# Antibody replacements against a molybdopterin synthase sulfur carrier subunit

The target is the sulfur carrier subunit of molybdopterin synthase from Alphaproteobacteria, a small protein involved in making molybdenum cofactor.

Target sequence: MADILYFGRLSDVTGKDSEKLDIPAAITDTAALRRWLDEEKSADGAFLDKSVRLAINNEIVVDPHPVSRSDEIAFMPPVGGG

The binder is an antibody Fv with a heavy chain (HC) and a light chain (LC), each numbered sequentially along the sequence shown. Residues labeled HC or LC belong to the antibody, and all others to the target.

Starting design: VH: EVKLHQSGAELVNPGASVKISCKAPGYSYTSPITEWVKQRPGHGLEWIGEINTKKDKINYNEKFKDKATFTADTSSNTAYMQLSSLTSDDSAVYYCAKDYGVYWGQGTTVTVSS VL: DIELTQSPSSMYASLGERVTITCKASQDIDNRLNWFQQKPGKSPKTLIYHADYLNDGVPSRFSGSGSGQDYSLIISSLEFEDMGIYYCLQLREKPYTFGGGTKLELK

Computed backbone of the complex, before any changes:
């Protein structure tokens, strides 16, 4: 199972700061992951906003980037300003 | 590369019904939402509606709610659209799409003879 | 219903030219806009989704930009295989709607 961390406004969108999810085996990169999570959480595009940065196992990545079902994946919108 | 496979071309009489299938590959994940689109020469593209098999929700474009009926078989990753009471205005190419419109089927040509 | 107005409706361009096609929505669609290409007798091929995501397998010469009501598809250096019709599609509000298309022809 992957560990998914939701920062900033994404914790409000999902109602969680983190969770463990079984990512489908067909979801192999971050671009596909964003689409899958957006649909899974009914997030209305919040995960597709490119200002939301991703970190895989504490390394910031750029779409598309490989993901695996055991990764720690952090979704980090811009924080700070209101 | 994900490809949606649609059923073959149909030549039908006015007043008949047809059922178009759209199969997603079982080895690749796609969204539980299937979109259906109509394309006629000179009329552009029109969204017919969608079926969400995860939320058990169907949304029809009001123009097509008495024309189209959506069903799905999740065990086979297949969505269906039935078109009823066919007229010449229903002659078109019909497409399915999935995953925020990222994947398209190859199209199904329906020809309603007069 | 959200109306999408594409410009131009058709154009001629030379190989290697930078091409820009625009799509204006009748209201804010918050980047829920796709661009797809269709060649005669072929199915649509999505190039860009969510305004600026490059679809897998699409050459990097394609890009999308814009926000709110105003969106653009850009081909940085036109190639012969880029001839066809380009459409925008909004996925913000149902019924989902399409632009009228832009036919791109070699000069």
């Amino acid at each position: 199972m992957a560990d998914i961390l939701y920062f900033g406004r994404l914790s409000d969108v999902t109602g969680k700061d983190s969770e463990k999810l079984d990512i489908p085996a067909a979801i192999t990169d971050t671009a596909a992951l964003r689409r899958w999570l957006d649909e899974e959480k009914s997030a209305d595009g919040a995960f597709l906003d490119k200002s939301v940065r991703l970190a895989i196992n504490n390394e910031i990545v750029v779409d598309p980037h490989p993901v695996s079902r055991s990764d720690e994946i952090a979704f980090m919108p811009p924080v700070g300003g209101g | 590369e994900v490809k949606l496979h649609q059923s073959g071309a149909e030549l039908v009489n006015p007043g008949a019904s047809v059922k178009i299938s759209c199969k997603a590959p079982g080895y690749s994940y796609t969204s539980p939402i299937t979109e259906w689109v109509k394309q006629r020469p000179g009329h552009g593209l029109e969204w017919i509606g969608e079926i969400n098999t995860k939320k058990d929700k169907i949304n029809y474009n009001e123009k097509f709610k008495d024309k189209a009926t959506f069903t799905a078989d999740t065990s086979s990753n297949t969505a269906y659209m039935q078109l009823s009471s066919l007229t010449s205005d229903d002659s078109a190419v019909y497409y399915c799409a999935k995953d925020y419109g990222v994947y398209w089927g190859q199209g199904t040509t329906v020809t309603v003879s007069s | 219903d959200i109306e999408l107005t594409q410009s131009p409706s058709s154009m001629y361009a030379s190989l290697g030219e930078r091409v820009t096609i625009t799509c204006k929505a009748s209201q804010d669609i918050d980047n829920r806009l796709n661009w797809f290409q269709q060649k005669p007798g072929k199915s649509p091929k999505t190039l860009i989704y969510h305004a600026d995501y490059l679809n897998d397998g699409v050459p990097s010469r394609f890009s999308g930009s814009g926000s709110g009501q105003d969106y653009s598809l850009i081909i940085s250096s036109l190639e012969f295989e880029d001839m066809g019709i380009y459409y925008c599609l909004q996925l913000r509000e149902k019924p989902y709607t399409f632009g009228g298309g832009t036919k791109l022809e070699l000069k």

The site centers on a helix bearing R34, R35 and W36, followed by the acidic D38, E39 and E40. On one side lies a loop containing P24 and I27. On the other, the chain runs through S42 and D44 to a helical turn at L48, then D49 and K50. The starting antibody meets this surface with loops from both chains and the framework residue LC Y49.

All structures and binding effects here are computed estimates, untested by experiment. Each mutant is built on the running best and compared with it.

## HC I33->L + HC K55->H + LC H50->E

This mutant scores below the starting design, which remains the running best. In the starting complex, HC K55 hydrogen-bonds to S42, LC H50 rests against L48, and HC I33 grazes E39. The mutant cannot be placed reliably, so its contacts are unknown. A charged glutamate may be a poor neighbor for L48, but any of the three replacements could contribute.

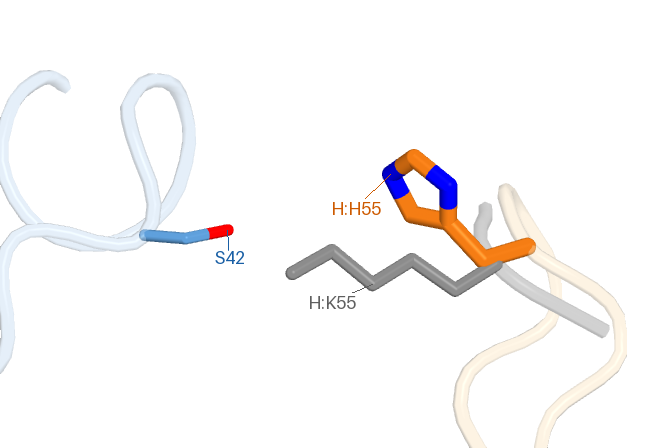
HC K55->H beside target S42, with the mutant laid onto the earlier pose; the old side chain is gray, the new one orange and the target blue. Only one of the repeated predictions is pictured each time, with dashes for its possible hydrogen bonds; the text counts only contacts that most of the models share.

## HC K55->R + HC Y103->K

The pair is predicted to bind better and becomes the running best. HC R55 only brushes S42, where lysine made a hydrogen bond, and HC K103 gives up the tyrosine's faint touch on R35. These contacts do not explain the gain.

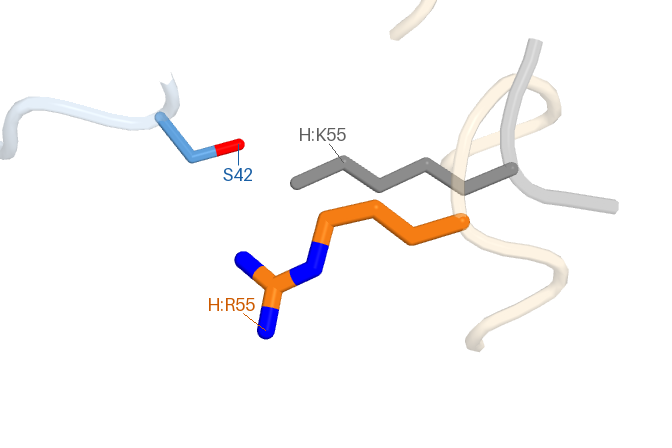
HC K55->R near target S42.

## HC Y29->L + HC Y100->R + LC Y49->Q

Together these replacements are expected to hurt badly, and the running best stands. HC Y29 lies against P24 and W36. HC Y100 covers R35, D38 and L48 while hydrogen-bonding to D38 and the E39 backbone, and LC Y49 both leans on and hydrogen-bonds to R35. No dependable pose emerges without these tyrosines. Losing their flat rings, and bringing an arginine close to R35, are plausible causes.

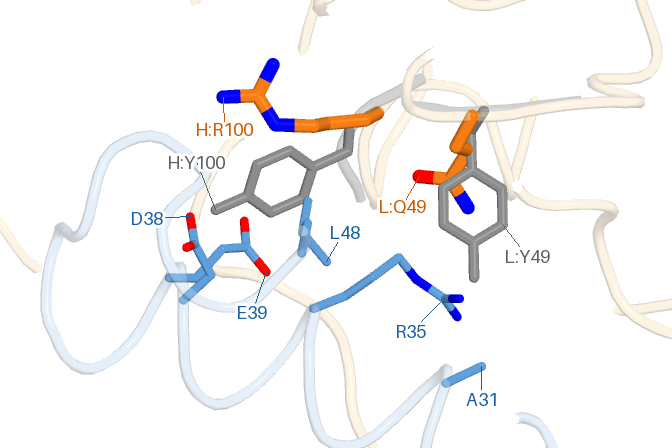
HC Y100->R + LC Y49->Q laid onto the earlier pose, around target R35, D38, E39 and L48.

## HC Y29->S + HC V102->I + LC D52->G + LC Y53->F

The mutant scores far below the running best and is dropped. In the running best, LC D52 forms a salt bridge with K50. LC Y53 nestles among R34, L48, K50 and D63, with hydrogen bonds to R34 and the L48 backbone. Glycine removes the charge, and phenylalanine the hydroxyl. The HC replacements also alter side chains touching P24, W36 and R35. With the new pose uncertain, the loss cannot be apportioned.

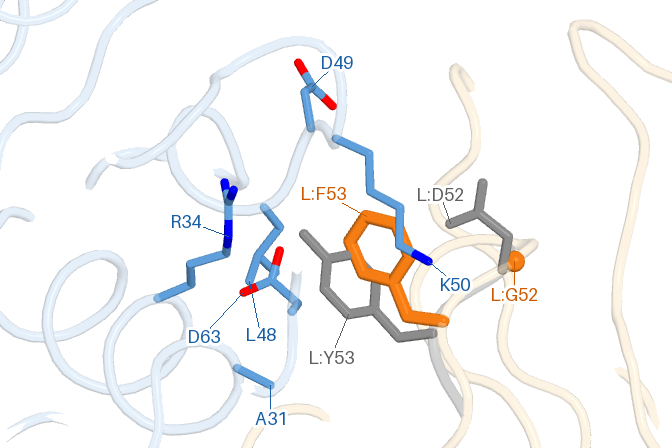
LC D52->G + LC Y53->F laid onto the earlier pose, near target R34, L48 and K50.

## HC T53->S + HC G101->Y + LC R32->K + LC Y53->N

Predicted binding is much worse, so none of these is kept. HC T53 and HC G101 have no stable target contact, whereas LC R32 reaches the D44 backbone, G45 and the charge of D49. The mutant has no trustworthy placement. Asparagine probably cannot fill the space of LC Y53, and a bulky ring in place of HC G101 could distort CDR-H3.

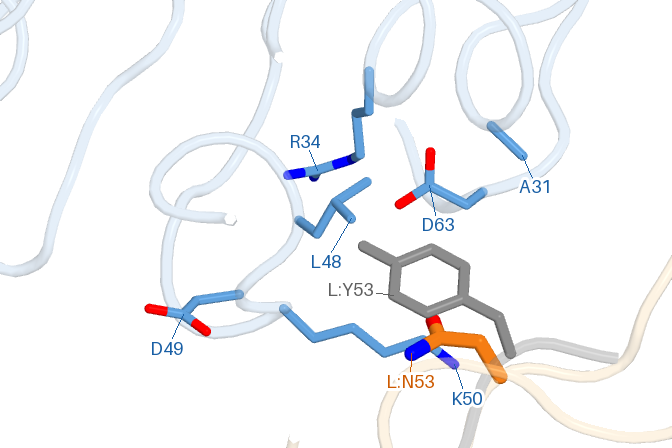
LC Y53->N laid onto the earlier pose, among target R34, L48, K50 and D63.

## HC I33->T + LC D52->W + LC Y53->D

This combination is expected to hurt severely and is set aside. HC I33 has only a marginal contact with E39, but the LC replacements remove both the salt bridge to K50 and the ring against L48. Although the binding mode is unresolved, the result suggests that a bulky aromatic and an acid cannot simply trade places in CDR-L2.

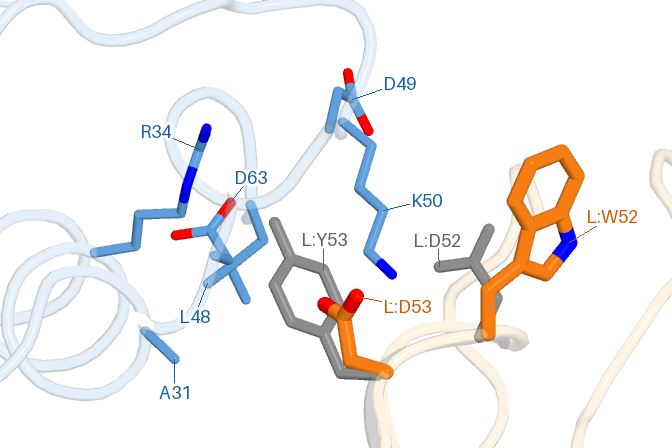
LC D52->W + LC Y53->D laid onto the earlier pose, facing target R34, L48 and K50.

## HC D99->R + LC D30->K

The running best stays, as this mutant scores far below it and yields no reliable complex. HC D99 forms a salt bridge with R35, and arginine would turn that attraction into repulsion. Since LC D30 makes no lasting target contact, the HC charge reversal is the likelier cause.

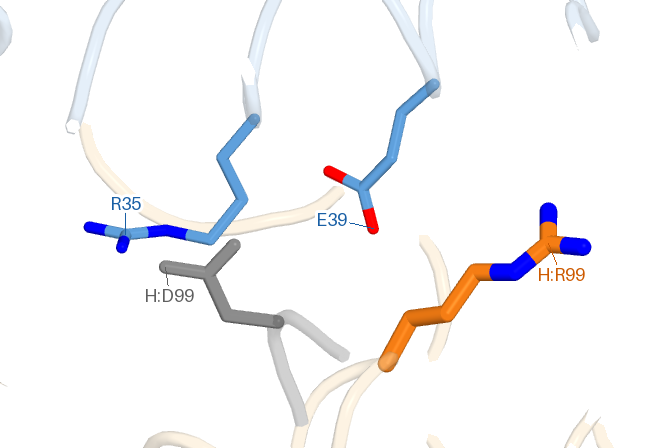
HC D99->R beside target R35 and E39.

## HC K54->S + LC Y53->I

These two are predicted to bind much worse and are not retained. HC K54 pairs with the charge of E40 and hydrogen-bonds to its backbone, while serine is short and neutral. Isoleucine keeps LC position 53 hydrophobic but offers neither ring nor hydroxyl. Either loss could matter, and the pose is too uncertain to distinguish them.

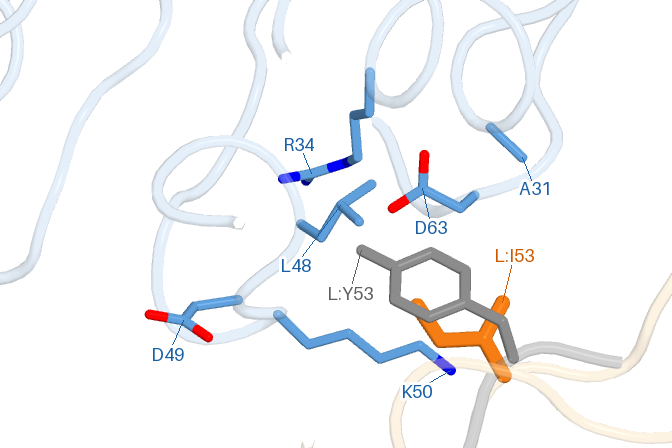
LC Y53->I laid onto the earlier pose, near target R34, L48 and K50.

## LC R32->L + LC Y49->E

The mutant falls far below the running best and is discarded. Leucine cannot reproduce the polar contacts of LC R32 with D44 and D49. Glutamate might seem a natural partner for R35, but it sacrifices the ring of LC Y49 that lies against that arginine. The model finds no convincing arrangement, so there is no evidence of a compensating salt bridge.

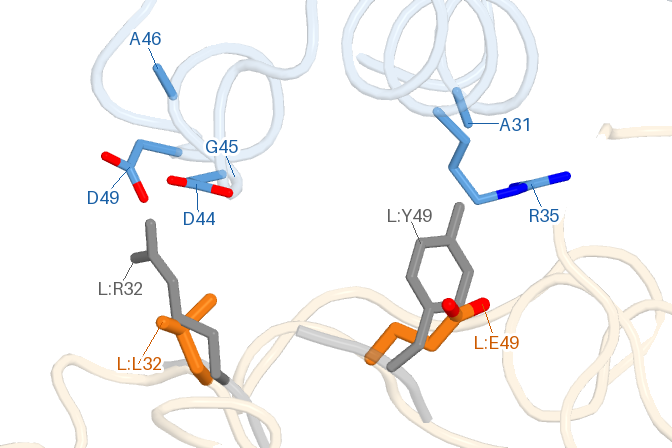
LC R32->L + LC Y49->E laid onto the earlier pose, with target R35, D44 and D49.

## HC P32->F + HC V102->I + LC R32->Y + LC Y53->F

A large loss of binding is predicted, leaving the running best unchanged. HC P32 sits against E39 and HC V102 against R35, and both gain bulk. The LC loses its positive charge near D44 and D49, along with the hydroxyl near R34 and L48. The pose is again undetermined. Every mutant altering LC Y53 has scored poorly, though always with other replacements present.

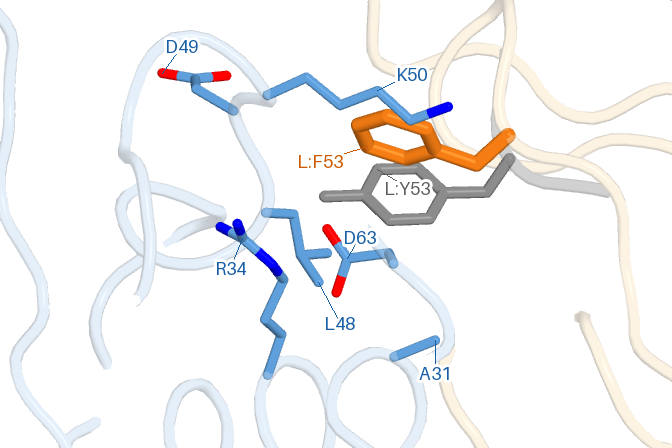
LC Y53->F laid onto the earlier pose, beside target R34, L48 and K50.

## HC I33->H + LC Y49->D + LC H50->Y + LC Y53->W

This set scores far below the running best and goes no further. It reworks the LC surface facing R35 and L48, including LC H50, which touches L48 and hydrogen-bonds to D49, and it changes HC I33 near E39. No credible pose results. Larger rings may crowd L48, while aspartate probably covers R35 less well than tyrosine.

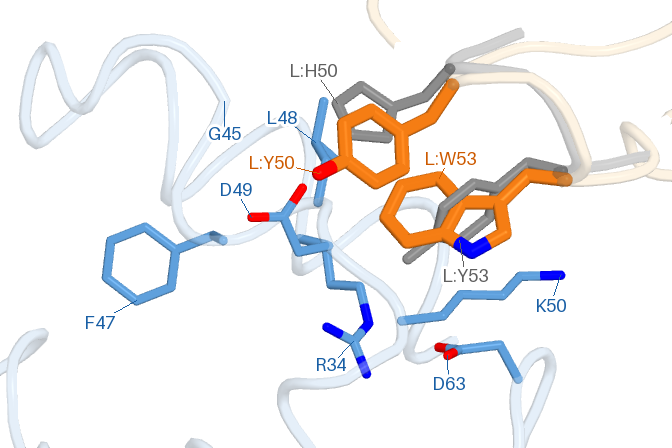
LC H50->Y + LC Y53->W laid onto the earlier pose, around target R34, L48, D49 and K50.

## HC Y29->F + HC P32->D

The pair is expected to hurt greatly and is rejected. Phenylalanine preserves a ring for P24 and W36, but aspartate puts a negative charge where HC P32 meets E39. Repulsion from E39 and E40 is a reasonable inference, though no firm pose confirms it.

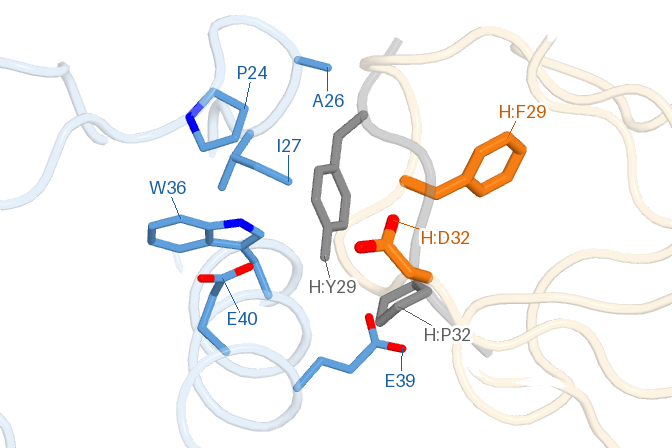
HC Y29->F + HC P32->D laid onto the earlier pose, near target P24, W36, E39 and E40.

## HC P32->H + HC Y100->H + LC D30->K

This mutant scores above the running best and takes its place. Where proline only rested against E39, HC H32 hydrogen-bonds to E39 through its backbone and also bonds to E40. Histidine supplies hydrogen-bond donors that proline lacks, which should suit this acidic patch. HC H100 keeps the contacts with R35 and L48 and the bond to D38, but touches E39 without bonding to its backbone.

Nearby, HC S31 and HC I33 engage E39 and HC T30 meets P24, while HC Y29 leaves W36. LC K30 stays clear of the target. Its presence here supports blaming HC D99->R for the earlier loss, but no single replacement can be credited with this gain.

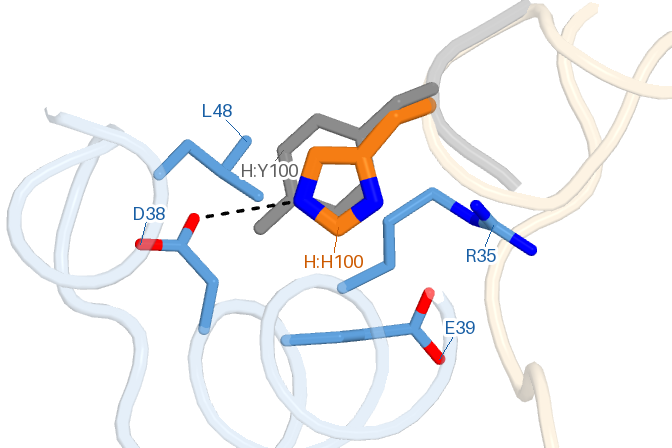
HC Y100->H among target R35, D38, E39 and L48.

## HC Y27->F + HC H32->R

Predicted binding is essentially unchanged, and the running best is retained. HC R32 keeps the backbone hydrogen bond to E39 but loses the bond to E40, while HC F27 gains only a glancing contact with A26. An added positive charge near the glutamates brings no evident benefit here.

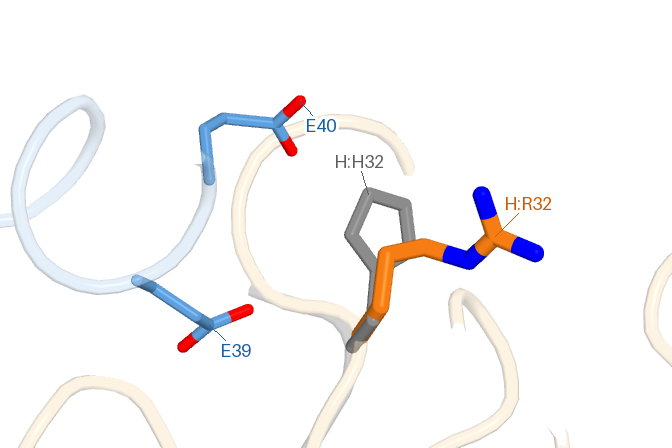
HC H32->R next to target E39 and E40.

## HC Y29->S + HC T30->V + HC R55->N + HC D99->S

The mutant is predicted to bind far worse and is not carried forward. HC S99 hydrogen-bonds to R35 but cannot replace the aspartate's salt bridge. HC N55 loses the bonds that arginine makes in the running best to S42 and the E40 backbone. HC V30 touches P24 and W36 in place of P24 and I27, and HC position 29 is disengaged both before and after. The lost polar contacts are the likeliest explanation.

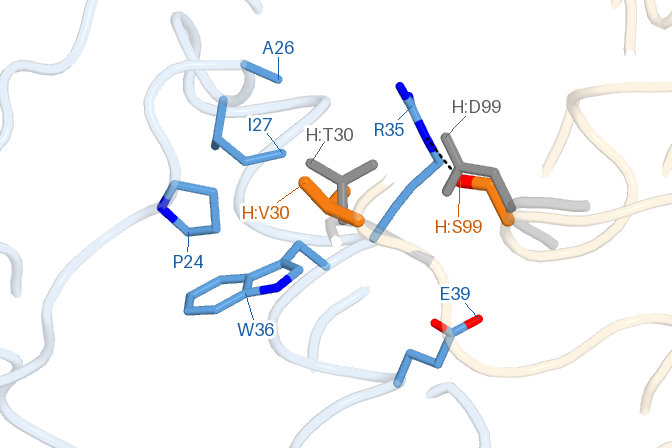
HC T30->V + HC D99->S with target P24, I27, R35 and W36.

## HC T30->I + HC S31->K + HC T53->S + HC K103->Y

These replacements are expected to help, and the mutant becomes the running best. Their own contacts are sparse: HC I30 leaves P24 and I27 to skim E40, HC K31 trades a hydrogen bond to E39 for a light touch, and HC S53 remains away from the target. Restoring HC Y103 removes a positive charge close to R35.

Elsewhere, HC Y29 settles against I27 and W36 and HC H32 against E39, while HC K54 and HC R55 loosen on E40 and HC H100 on E39. Reduced repulsion and a better-seated CDR-H1 could both contribute.

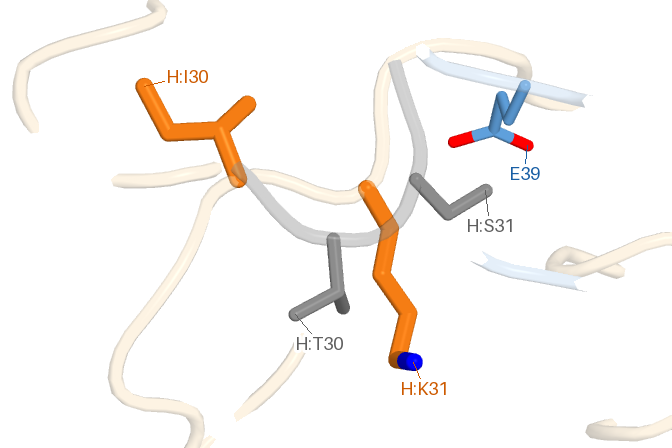
HC T30->I + HC S31->K with target E39, the old binder laid onto the new pose.

## HC K31->S + HC H100->Y

Reverting these positions is expected to hurt, so HC K31 and HC H100 stay. HC S31 regains its hydrogen bond to E39, HC Y100 its bond to the E39 backbone, and LC R92 a salt bridge with D44. However, HC H32 loses its close fit against E39 and its bond to E40, and HC Y29 loses I27. The fit of CDR-H1 may matter more than the recovered bonds.

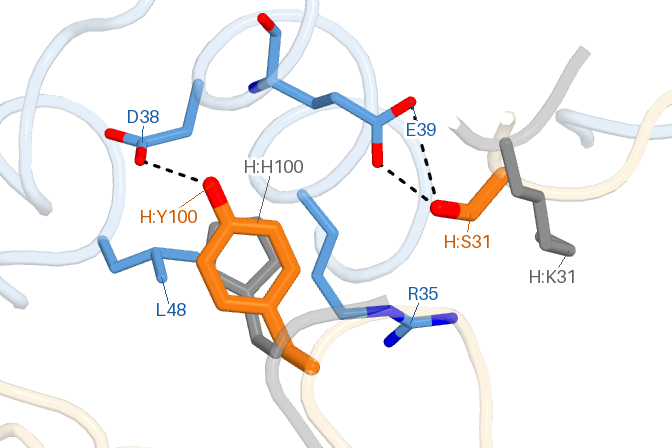
HC K31->S + HC H100->Y near target R35, D38, E39 and L48.

## HC R55->K + LC R32->K

The mutant scores level with the running best and does not displace it. HC K55 touches S42 without arginine's hydrogen bond. LC K32 preserves the salt bridge and backbone hydrogen bond that LC R32 now makes with D44. Either basic residue appears adequate at these positions, suggesting that the earlier loss involving LC R32->K came from its accompanying replacements.

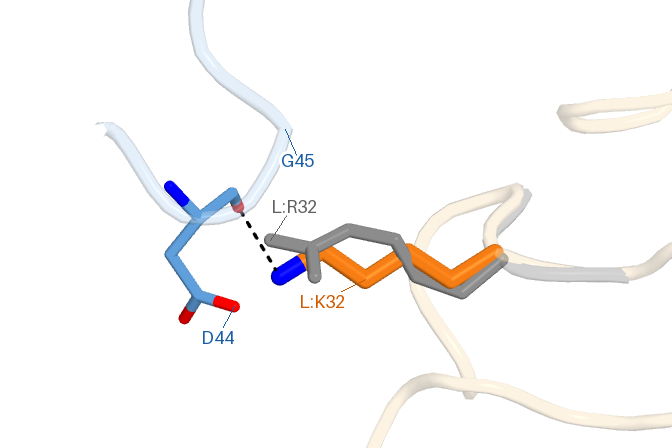
LC R32->K beside target D44 and G45.

## The overall best design

The best design carries HC T30->I + HC S31->K + HC P32->H + HC T53->S + HC K55->R + HC Y100->H + LC D30->K. It is predicted to bind far better than the start, with moderate confidence in the modeled interface.

Final design: VH: EVKLHQSGAELVNPGASVKISCKAPGYSYIKHITEWVKQRPGHGLEWIGEINSKRDKINYNEKFKDKATFTADTSSNTAYMQLSSLTSDDSAVYYCAKDHGVYWGQGTTVTVSS VL: DIELTQSPSSMYASLGERVTITCKASQDIKNRLNWFQQKPGKSPKTLIYHADYLNDGVPSRFSGSGSGQDYSLIISSLEFEDMGIYYCLQLREKPYTFGGGTKLELK

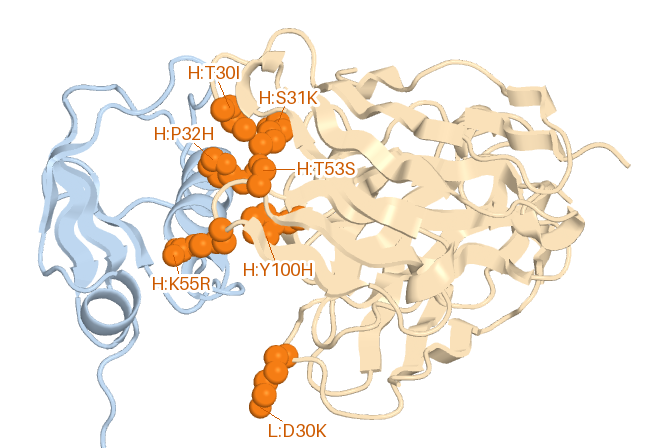
The whole final complex, with the target pale blue, the binder pale orange and side chains that differ from the start as orange spheres.

## What this target wants from a binder

Because replacements were made in groups, these preferences are inferences. At R35, the predictions favor an acid at HC 99, surrounded by LC Y49, HC V102 and a ring at HC 100. Histidine there also reaches D38 and L48, and is preferred to tyrosine when changed together with HC K31. Around L48 and K50, they favor keeping LC H50, the acidic LC D52, and both the ring and hydroxyl of LC Y53.

The acidic stretch suits hydrogen-bond donors and basic side chains: histidine or arginine at HC 32 for E39, lysine at HC 54 for E40, and arginine or lysine at HC 55 near S42 and at LC 32 for D44. HC Y29 supplies an aromatic surface for P24, I27 and W36.

The predictions argue against positive charge beside R35, an acid facing E39 and E40, and removing or enlarging the rings that meet R35 and L48. They favor preserving that core while adjusting CDR-H1, judging each change by the fit of the whole loop as well as by its own hydrogen bonds.